Engineer: What surface does this antibody Fv cover?

Analyst: A patch of helices and adjoining loops on a Corynebacterium protein containing a methylated-DNA-[protein]-cysteine S-methyltransferase DNA binding domain. The structures are modelled, and all effects on binding are estimates untested by experiment.

Engineer: Here is the target: MSESPLVKRVLAVVAVIPPGNVTSYGEVAKVAGCGARNVGTVLKRHGAGTAWWRVVRADGTSHDPVRAADYWDREAIAHAGGRVKMHEHGIDTRELQELME

And the starting Fv: VH: EVQLLESGGGLVQPGGSLRLSCAASGFTFSSYVMSWVRQAPGKGLEWVSSISNDGGTTYYADSVKGRFTISRDNSKNTLYLQMNSLRAEDTAVYYCARGQSKGRFIGGIIAVWGQGTTVTVSS VL: QAVLTQPASLSASPGASASLTCTLRSGFSIDYYFVYWYQQKPGSPPQYLLRYFSDSYKQQGSGVPSRFSGSKDASANAGILLISGLQSEDEADYYCMILDFSGLVFGGGTKLTVL

In silico complex, binder last:
Amino acid sequence: MSESPLVKRVLAVVAVIPPGNVTSYGEVAKVAGCGARNVGTVLKRHGAGTAWWRVVRADGTSHDPVRAADYWDREAIAHAGGRVKMHEHGIDTRELQELME
Amino acid sequence: EVQLLESGGGLVQPGGSLRLSCAASGFTFSSYVMSWVRQAPGKGLEWVSSISNDGGTTYYADSVKGRFTISRDNSKNTLYLQMNSLRAEDTAVYYCARGQSKGRFIGGIIAVWGQGTTVTVSS
Amino acid sequence: QAVLTQPASLSASPGASASLTCTLRSGFSIDYYFVYWYQQKPGSPPQYLLRYFSDSYKQQGSGVPSRFSGSKDASANAGILLISGLQSEDEADYYCMILDFSGLVFGGGTKLTVL
Repeated sequence: MSESPLVKRVLAVVAVIPPGNVTSYGEVAKVAGCGARNVGTVLKRHGAGTAWWRVVRADGTSHDPVRAADYWDREAIAHAGGRVKMHEHGIDTRELQELME
Repeated sequence: EVQLLESGGGLVQPGGSLRLSCAASGFTFSSYVMSWVRQAPGKGLEWVSSISNDGGTTYYADSVKGRFTISRDNSKNTLYLQMNSLRAEDTAVYYCARGQSKGRFIGGIIAVWGQGTTVTVSS
Repeated sequence: QAVLTQPASLSASPGASASLTCTLRSGFSIDYYFVYWYQQKPGSPPQYLLRYFSDSYKQQGSGVPSRFSGSKDASANAGILLISGLQSEDEADYYCMILDFSGLVFGGGTKLTVL
């Protein structure tokens, strides 16, 4: 499969998110050098083999909360009502950049 | 240069206690997650514990939960492992290691490991 | 719980290649992990070699020769360390590792003998 440089950057950022943790589309976008909508599109098209459930909206919600909840449970990511407890599991842009180094 | 030097190993009876120390130099210690990894004689590597940069979050392998306590003193650039209720299976070389990422969560180990300190638990 | 399994030993001739496998327990997919590799020589602490997620996302450790490379065999659910052009100093124990929610998970290690 041919992948654009943008797709490769986004998928690499997602791959460094530690298990048991999440970040937002906006935080991934800042590290990958793109918009949050670009991250969403990349994950929709290419995310099946990745930890897409570790990328959520800023409020902790997922685009696919039913499927995400199964993965969140496997990794002990606390959630309620389709919303991850971001204060416990969220990571920010600085933390992501350090993981990429 | 980044250096990690463990100390505090020794011979102890089952049920006893030891406190390991790891002196760090050559980097900003307070910025990094730190880990303990052990290796039993003739065996493989086993992760023991990790601690966030500020000490606020700690992680433990199931085999040591409730018996071991990881801590750090950022003013002294020192990582500690308090080991209580020691068992024969805790016999190992204990390595101090600097984590991959700064911050509060576990990353991979891509930097220097210490030389190790030996703990022997024997009656 | 994630578990990594490595063969206990492997032998290969100088100049040949060695392919060291690191198999992740079923129920977990190797595709979701960076696989970290470490070399340990007798009497020494481990040393980081490389990590591998995909050909696009991998990192070679500082000073690690390019004859060390990572890959994955998705059908076997395994990470692979390839050592080409084997030299006598490559005789060592090799460990794989992944980051699991509960911490760092190491494989049992492979002793590579170069004969």

Analyst: Numbering is sequential along each chain. Binder residues carry HC or LC, for heavy or light chain; the rest are the target's. Each mutant is built from the running best and compared with it.

Engineer: Categorise G to S at HC position 103: affinity-enhancing, reducing or neutral.

Analyst: Predicted to be affinity-enhancing, so it becomes the running best. Glycine makes no lasting contact, while serine grazes E98 and L99, which may account for the gain.

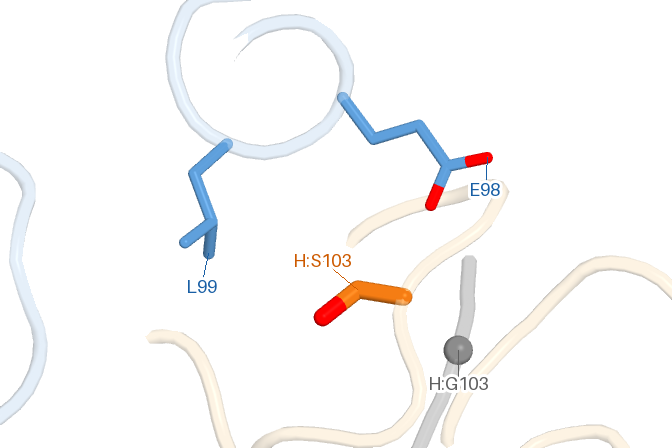
G to S at HC position 103, old residue gray and new orange, with target E98 and L99 in blue. The close-ups each come from a single predicted structure, whose polar contacts are dashed; the discussion ignores those that don't recur across predictions.

Engineer: Is the mutant with D to N at LC position 31 a stronger binder?

Analyst: No, it is predicted to be weaker, so aspartate stays. Aspartate rests against G49, and the similarly sized but uncharged asparagine finds no steady partner.

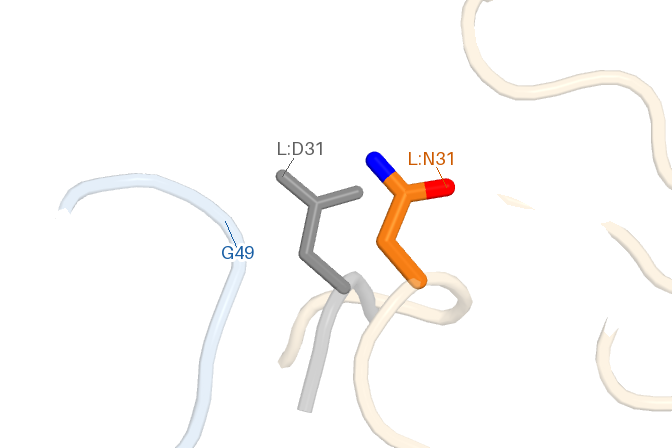
D to N at LC position 31, with target G49.

Engineer: Hypothetically, would Y to R at LC position 57 leave this Fv worse at binding the target, or better?

Analyst: Far worse, as modelled. Tyrosine covers nonpolar A12 and V16, which probably suit a ring better than a flexible, charged chain. The mutant cannot be placed reliably.

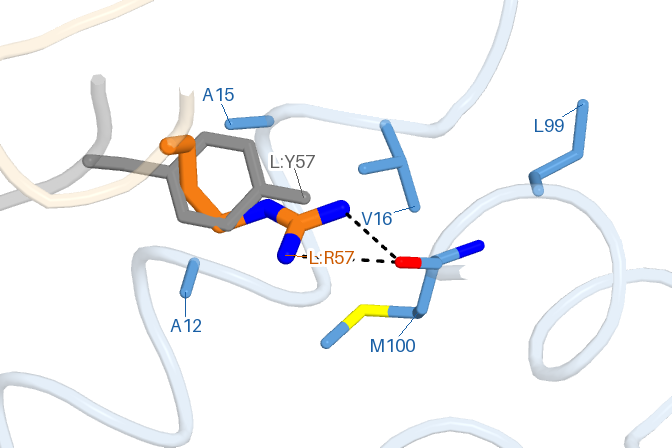
Y to R at LC position 57, with target A12 and V16.

Engineer: Tell me whether D to S at LC position 100 gains or loses affinity.

Analyst: Neither; predicted affinity is about unchanged, and it is not kept. Both residues skim P19, and serine also brushes R54. Elsewhere, LC F34 gains A12 while LC F101 loses E75.

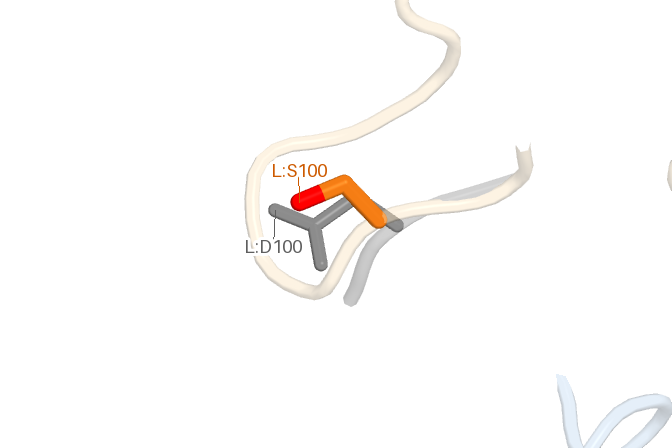
D to S at LC position 100, the old binder overlaid on the new pose, with no target residue close enough to draw.

Engineer: How would you categorise K to R at HC position 102 with S to Y at HC position 103?

Analyst: Affinity-enhancing in the prediction, and both carry forward. HC R102 only grazes E98, as lysine does. Tyrosine turns serine's light touch on E98 and L99 into close contact with backbone hydrogen bonds. LC Y32 also gains a hydrogen bond to H46, and LC F34 reaches A12. Neither substitution can be credited alone.

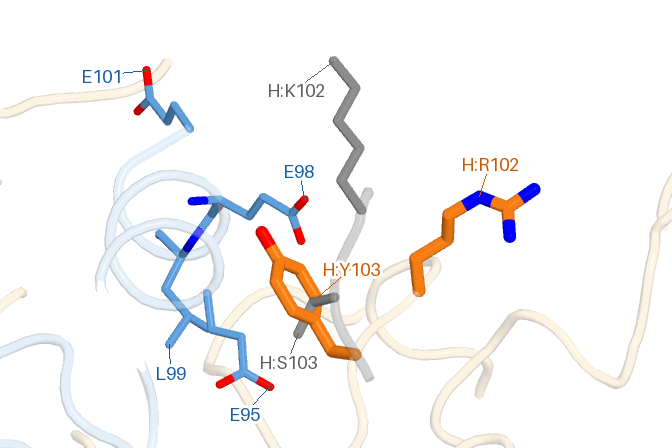
K to R at HC position 102 and S to Y at 103, with target E98 and L99.

Engineer: Does R to Q at HC position 104 with Y to Q at LC position 32 give a stronger binder?

Analyst: No, a far weaker one is predicted, with no dependable pose. HC R104 forms a salt bridge with E95 and hydrogen-bonds to the G90 backbone. LC Y32 lies against L11, G49 and T50 and bonds to H46. Glutamine supplies neither charge nor ring, and either loss could be responsible.

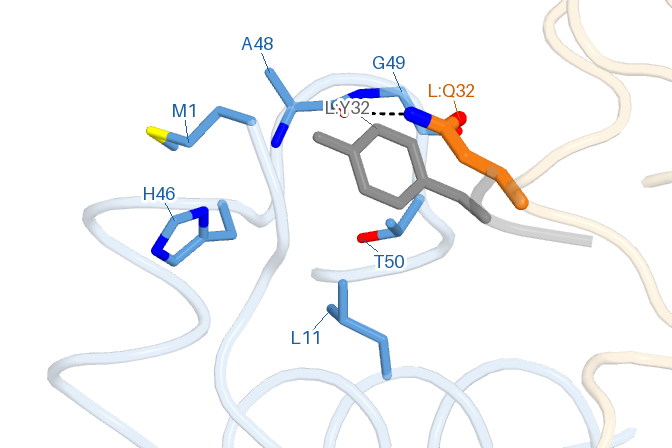
Y to Q at LC position 32, with target L11, H46, G49 and T50.

Engineer: Hypothetically, would the Fv bind worse or better with Y to G at LC position 57?

Analyst: Much worse, by prediction, and the placement becomes uncertain. In the running best this ring meets R9, A12 and M100. Glycine has no side chain to cover them and may loosen the loop.

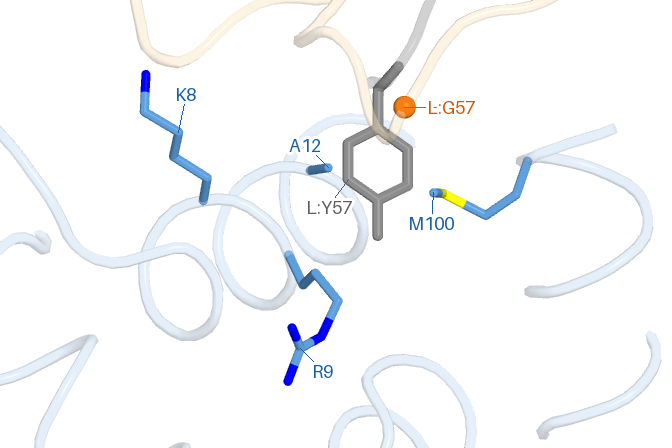
Y to G at LC position 57, with target R9, A12 and M100.

Engineer: Does F to Y at HC position 105 with F to L at LC position 34 gain or lose affinity?

Analyst: It loses a great deal of predicted affinity, and the pose shifts. HC 105 trades P18, N21, I91 and E95 for H89, while LC 34 trades A12, A15, V16 and M100 for P19. HC R104 and LC Y32 lose their polar bonds. The two substitutions' effects are not separated here.

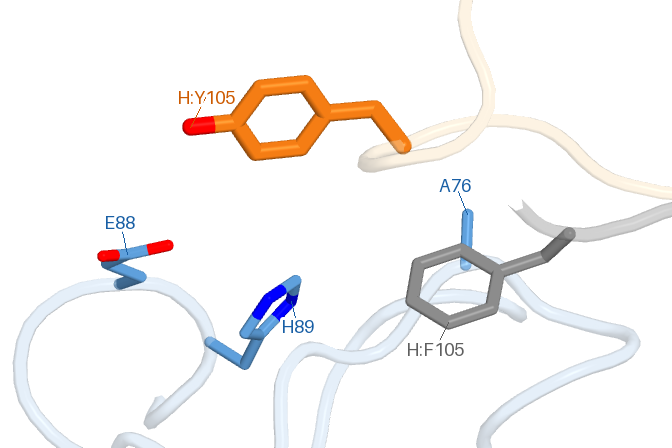
F to Y at HC position 105, the old binder overlaid on the new pose, with target A76, E88 and H89.

Engineer: Categorise R to F at LC position 51.

Analyst: Strongly affinity-reducing, as computed, with no trustworthy pose. This framework arginine hydrogen-bonds to the backbone of L99 and M100, which a phenyl ring cannot do.

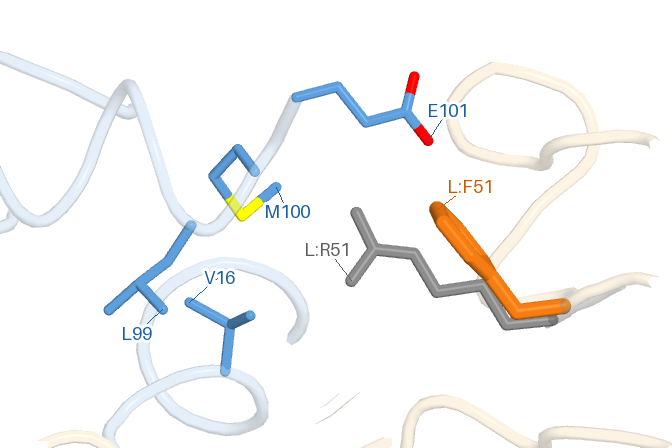
R to F at LC position 51, overlaid on the earlier pose, with target L99 and M100.

Engineer: Is binding stronger with D to S at LC position 31 and F to P at LC position 34?

Analyst: No, it is expected to be far weaker, and no clear pose emerges. LC D31 now touches M1, while LC F34 covers A12, A15, V16 and M100. Proline could expose that nonpolar patch and distort the loop, though serine may contribute.

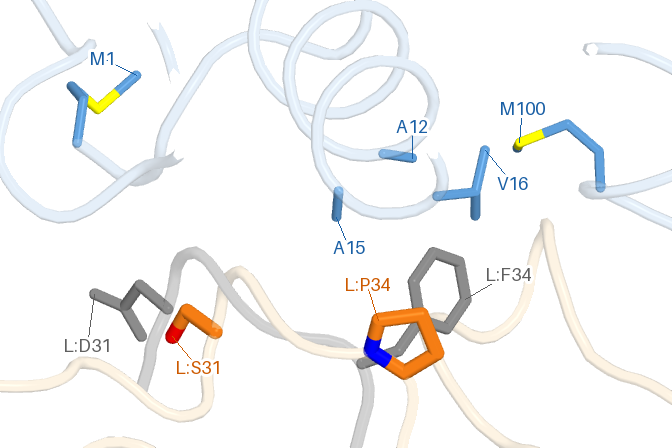
D to S at LC position 31 and F to P at 34, with target M1, A15 and V16.

Engineer: Would F to S at LC position 53 give a worse binder or a better one?

Analyst: Far worse in the prediction, which leaves the pose unresolved. Phenylalanine lies along L11, A12 and A15, a hydrophobic helix face that small, polar serine probably cannot cover.

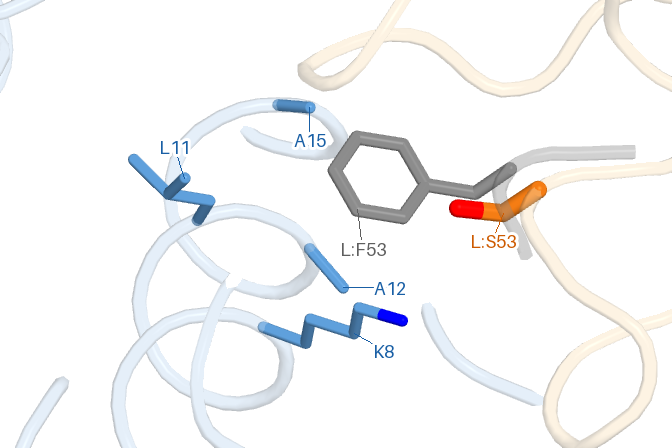
F to S at LC position 53, overlaid on the earlier pose, with target L11, A12 and A15.

Engineer: Tell me whether Y to G at HC position 103 with F to Y at HC position 105 gains or loses affinity.

Analyst: Neither, as modelled, so the running best stands. Glycine gives up the bonds to E98 and L99. HC Y105 keeps P18 and meets L99 in place of N21, I91 and E95. The contacts don't explain why so little changes, but HC Y103 appears dispensable in this combination.

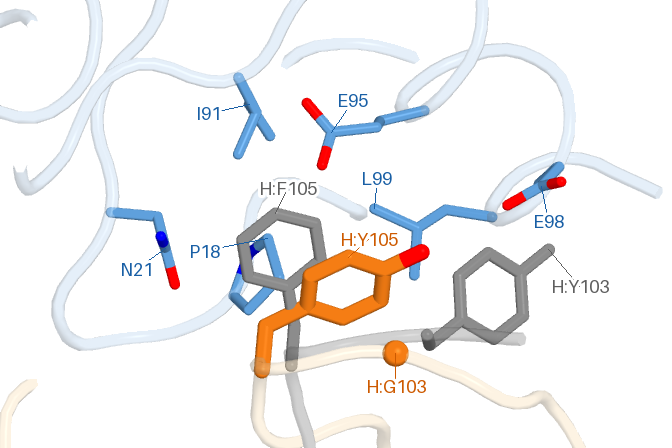
Y to G at HC position 103 and F to Y at 105, with target P18, E98 and L99.

Engineer: Which category fits F to S at LC position 101?

Analyst: Strongly affinity-enhancing, by prediction, making this the running best. Phenylalanine contacts W53, R74 and E75; serine keeps only the charged pair. A small hydroxyl group plausibly suits those neighbours better than a bulky hydrophobic ring.

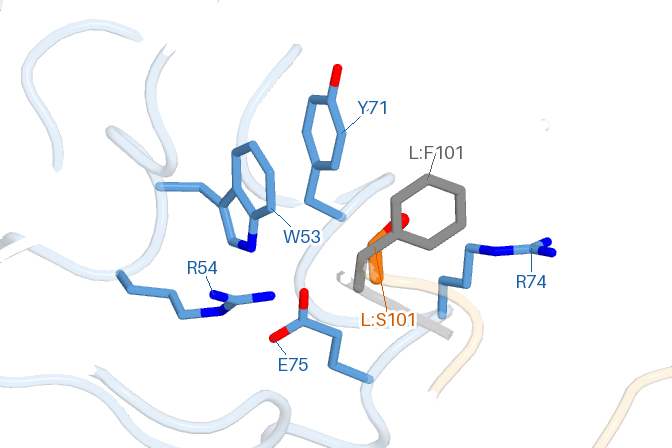
F to S at LC position 101, with target W53, R74 and E75.

Engineer: Is the mutant with Y to H at LC position 57 stronger?

Analyst: No, it is predicted to bind about as well, and tyrosine stays. Histidine preserves the contacts with R9, A12 and M100, suggesting that another flat ring serves. HC I106 also picks up P19.

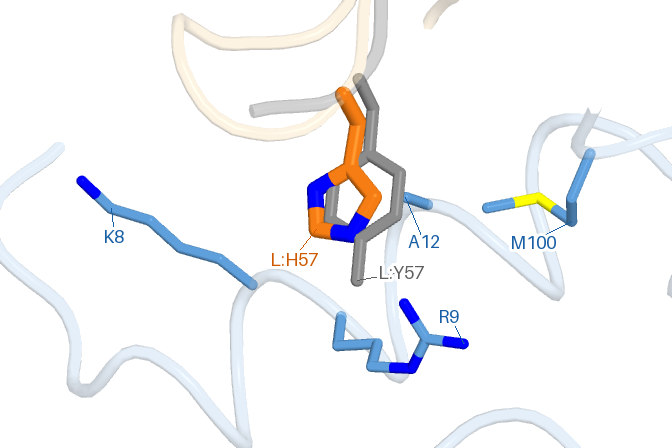
Y to H at LC position 57, with target R9, A12 and M100.

Engineer: Would F to Y at LC position 53 be better or worse?

Analyst: Neither, as computed, so phenylalanine remains. Both rings cover L11, A12 and A15, and the hydroxyl seems tolerated. LC F34 gains M100, while LC Y32 loses its hold on H46.

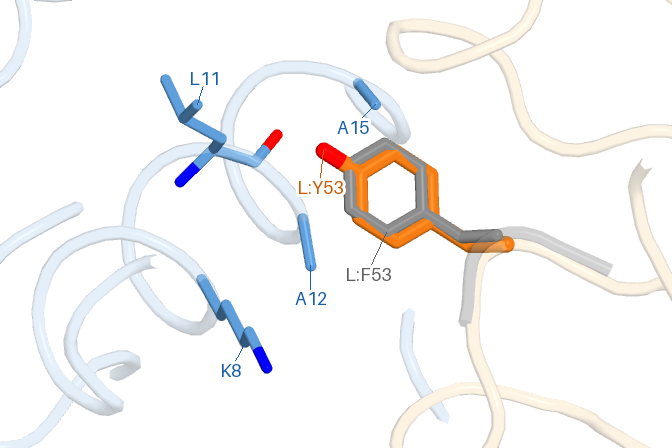
F to Y at LC position 53, with target L11, A12 and A15.

Engineer: Does Y to V at HC position 59 gain or lose affinity?

Analyst: It loses predicted affinity. Tyrosine presses against E75 and A76, whereas valine, probably too short, scarcely reaches them.

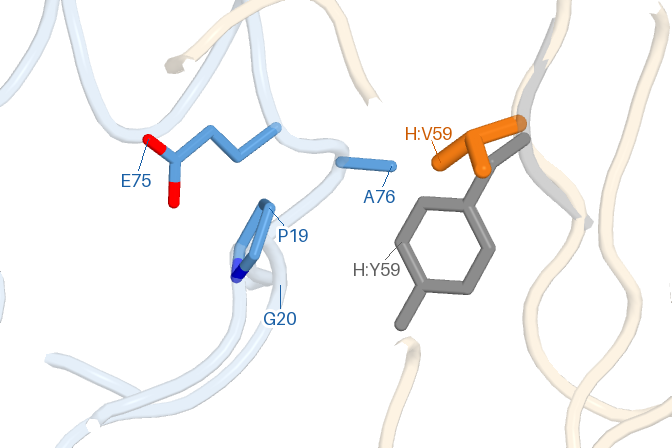
Y to V at HC position 59, with target E75 and A76.

Engineer: Categorise Q to S at HC position 100 with F to Y at HC position 105.

Analyst: Affinity-reducing, as modelled. Serine drops glutamine's faint contact with L99. Tyrosine keeps P18, N21 and L99 but loses I91, although LC R51 gains a bond to the E101 backbone. Either substitution could carry the cost.

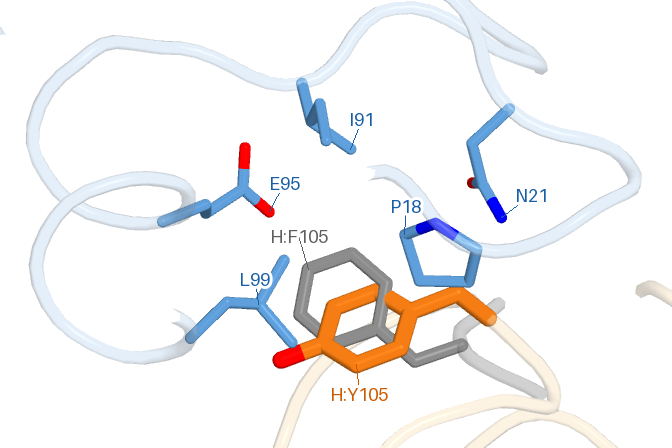
F to Y at HC position 105, with target P18, N21, I91 and L99.

Engineer: Does Y to D at LC position 57 give a stronger binder?

Analyst: No, the prediction is far weaker, without a reliable pose. Short, charged aspartate presumably cannot replace the ring against R9, A12 and M100, even with that arginine nearby.

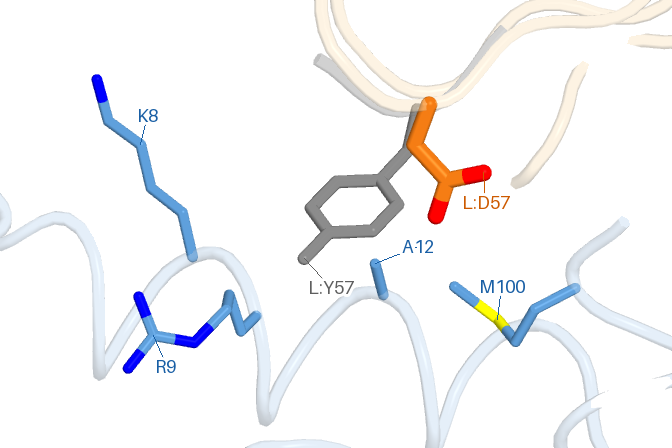
Y to D at LC position 57, overlaid on the earlier pose, with target R9, A12 and M100.

Engineer: Which design is best overall?

Analyst: The one with K to R at HC position 102, G to Y at HC position 103 and F to S at LC position 101, predicted to bind far better than the start, in a confidently modelled pose: VH: EVQLLESGGGLVQPGGSLRLSCAASGFTFSSYVMSWVRQAPGKGLEWVSSISNDGGTTYYADSVKGRFTISRDNSKNTLYLQMNSLRAEDTAVYYCARGQSRYRFIGGIIAVWGQGTTVTVSS VL: QAVLTQPASLSASPGASASLTCTLRSGFSIDYYFVYWYQQKPGSPPQYLLRYFSDSYKQQGSGVPSRFSGSKDASANAGILLISGLQSEDEADYYCMILDSSGLVFGGGTKLTVL

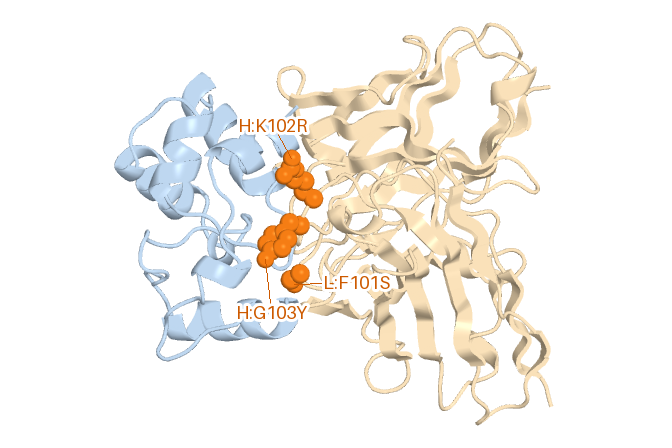
The final complex, target pale blue and binder pale orange, with side chains that differ from the start as orange spheres.

Engineer: What does this target want from a binder?

Analyst: The predictions favor rings at LC 34, 53 and 57 over the helix face around A12, with tyrosine tolerated at LC 53 and histidine at LC 57. They favor LC R51 bonding to the L99 and M100 backbone, HC Y59 reaching E75 and A76, and small, polar LC S101 beside R74 and E75.

The best design also sets LC Y32 against H46, HC F105 against P18 and I91, and HC R104 at the E88 backbone. Those residues, like LC F34, HC R102 and HC Y103, are tested only in pairs, so their individual importance is less certain.

The predictions argue against glycine or charged residues at LC 57, serine at LC 53, valine at HC 59, asparagine at LC 31, and phenylalanine at LC 51 or LC 101.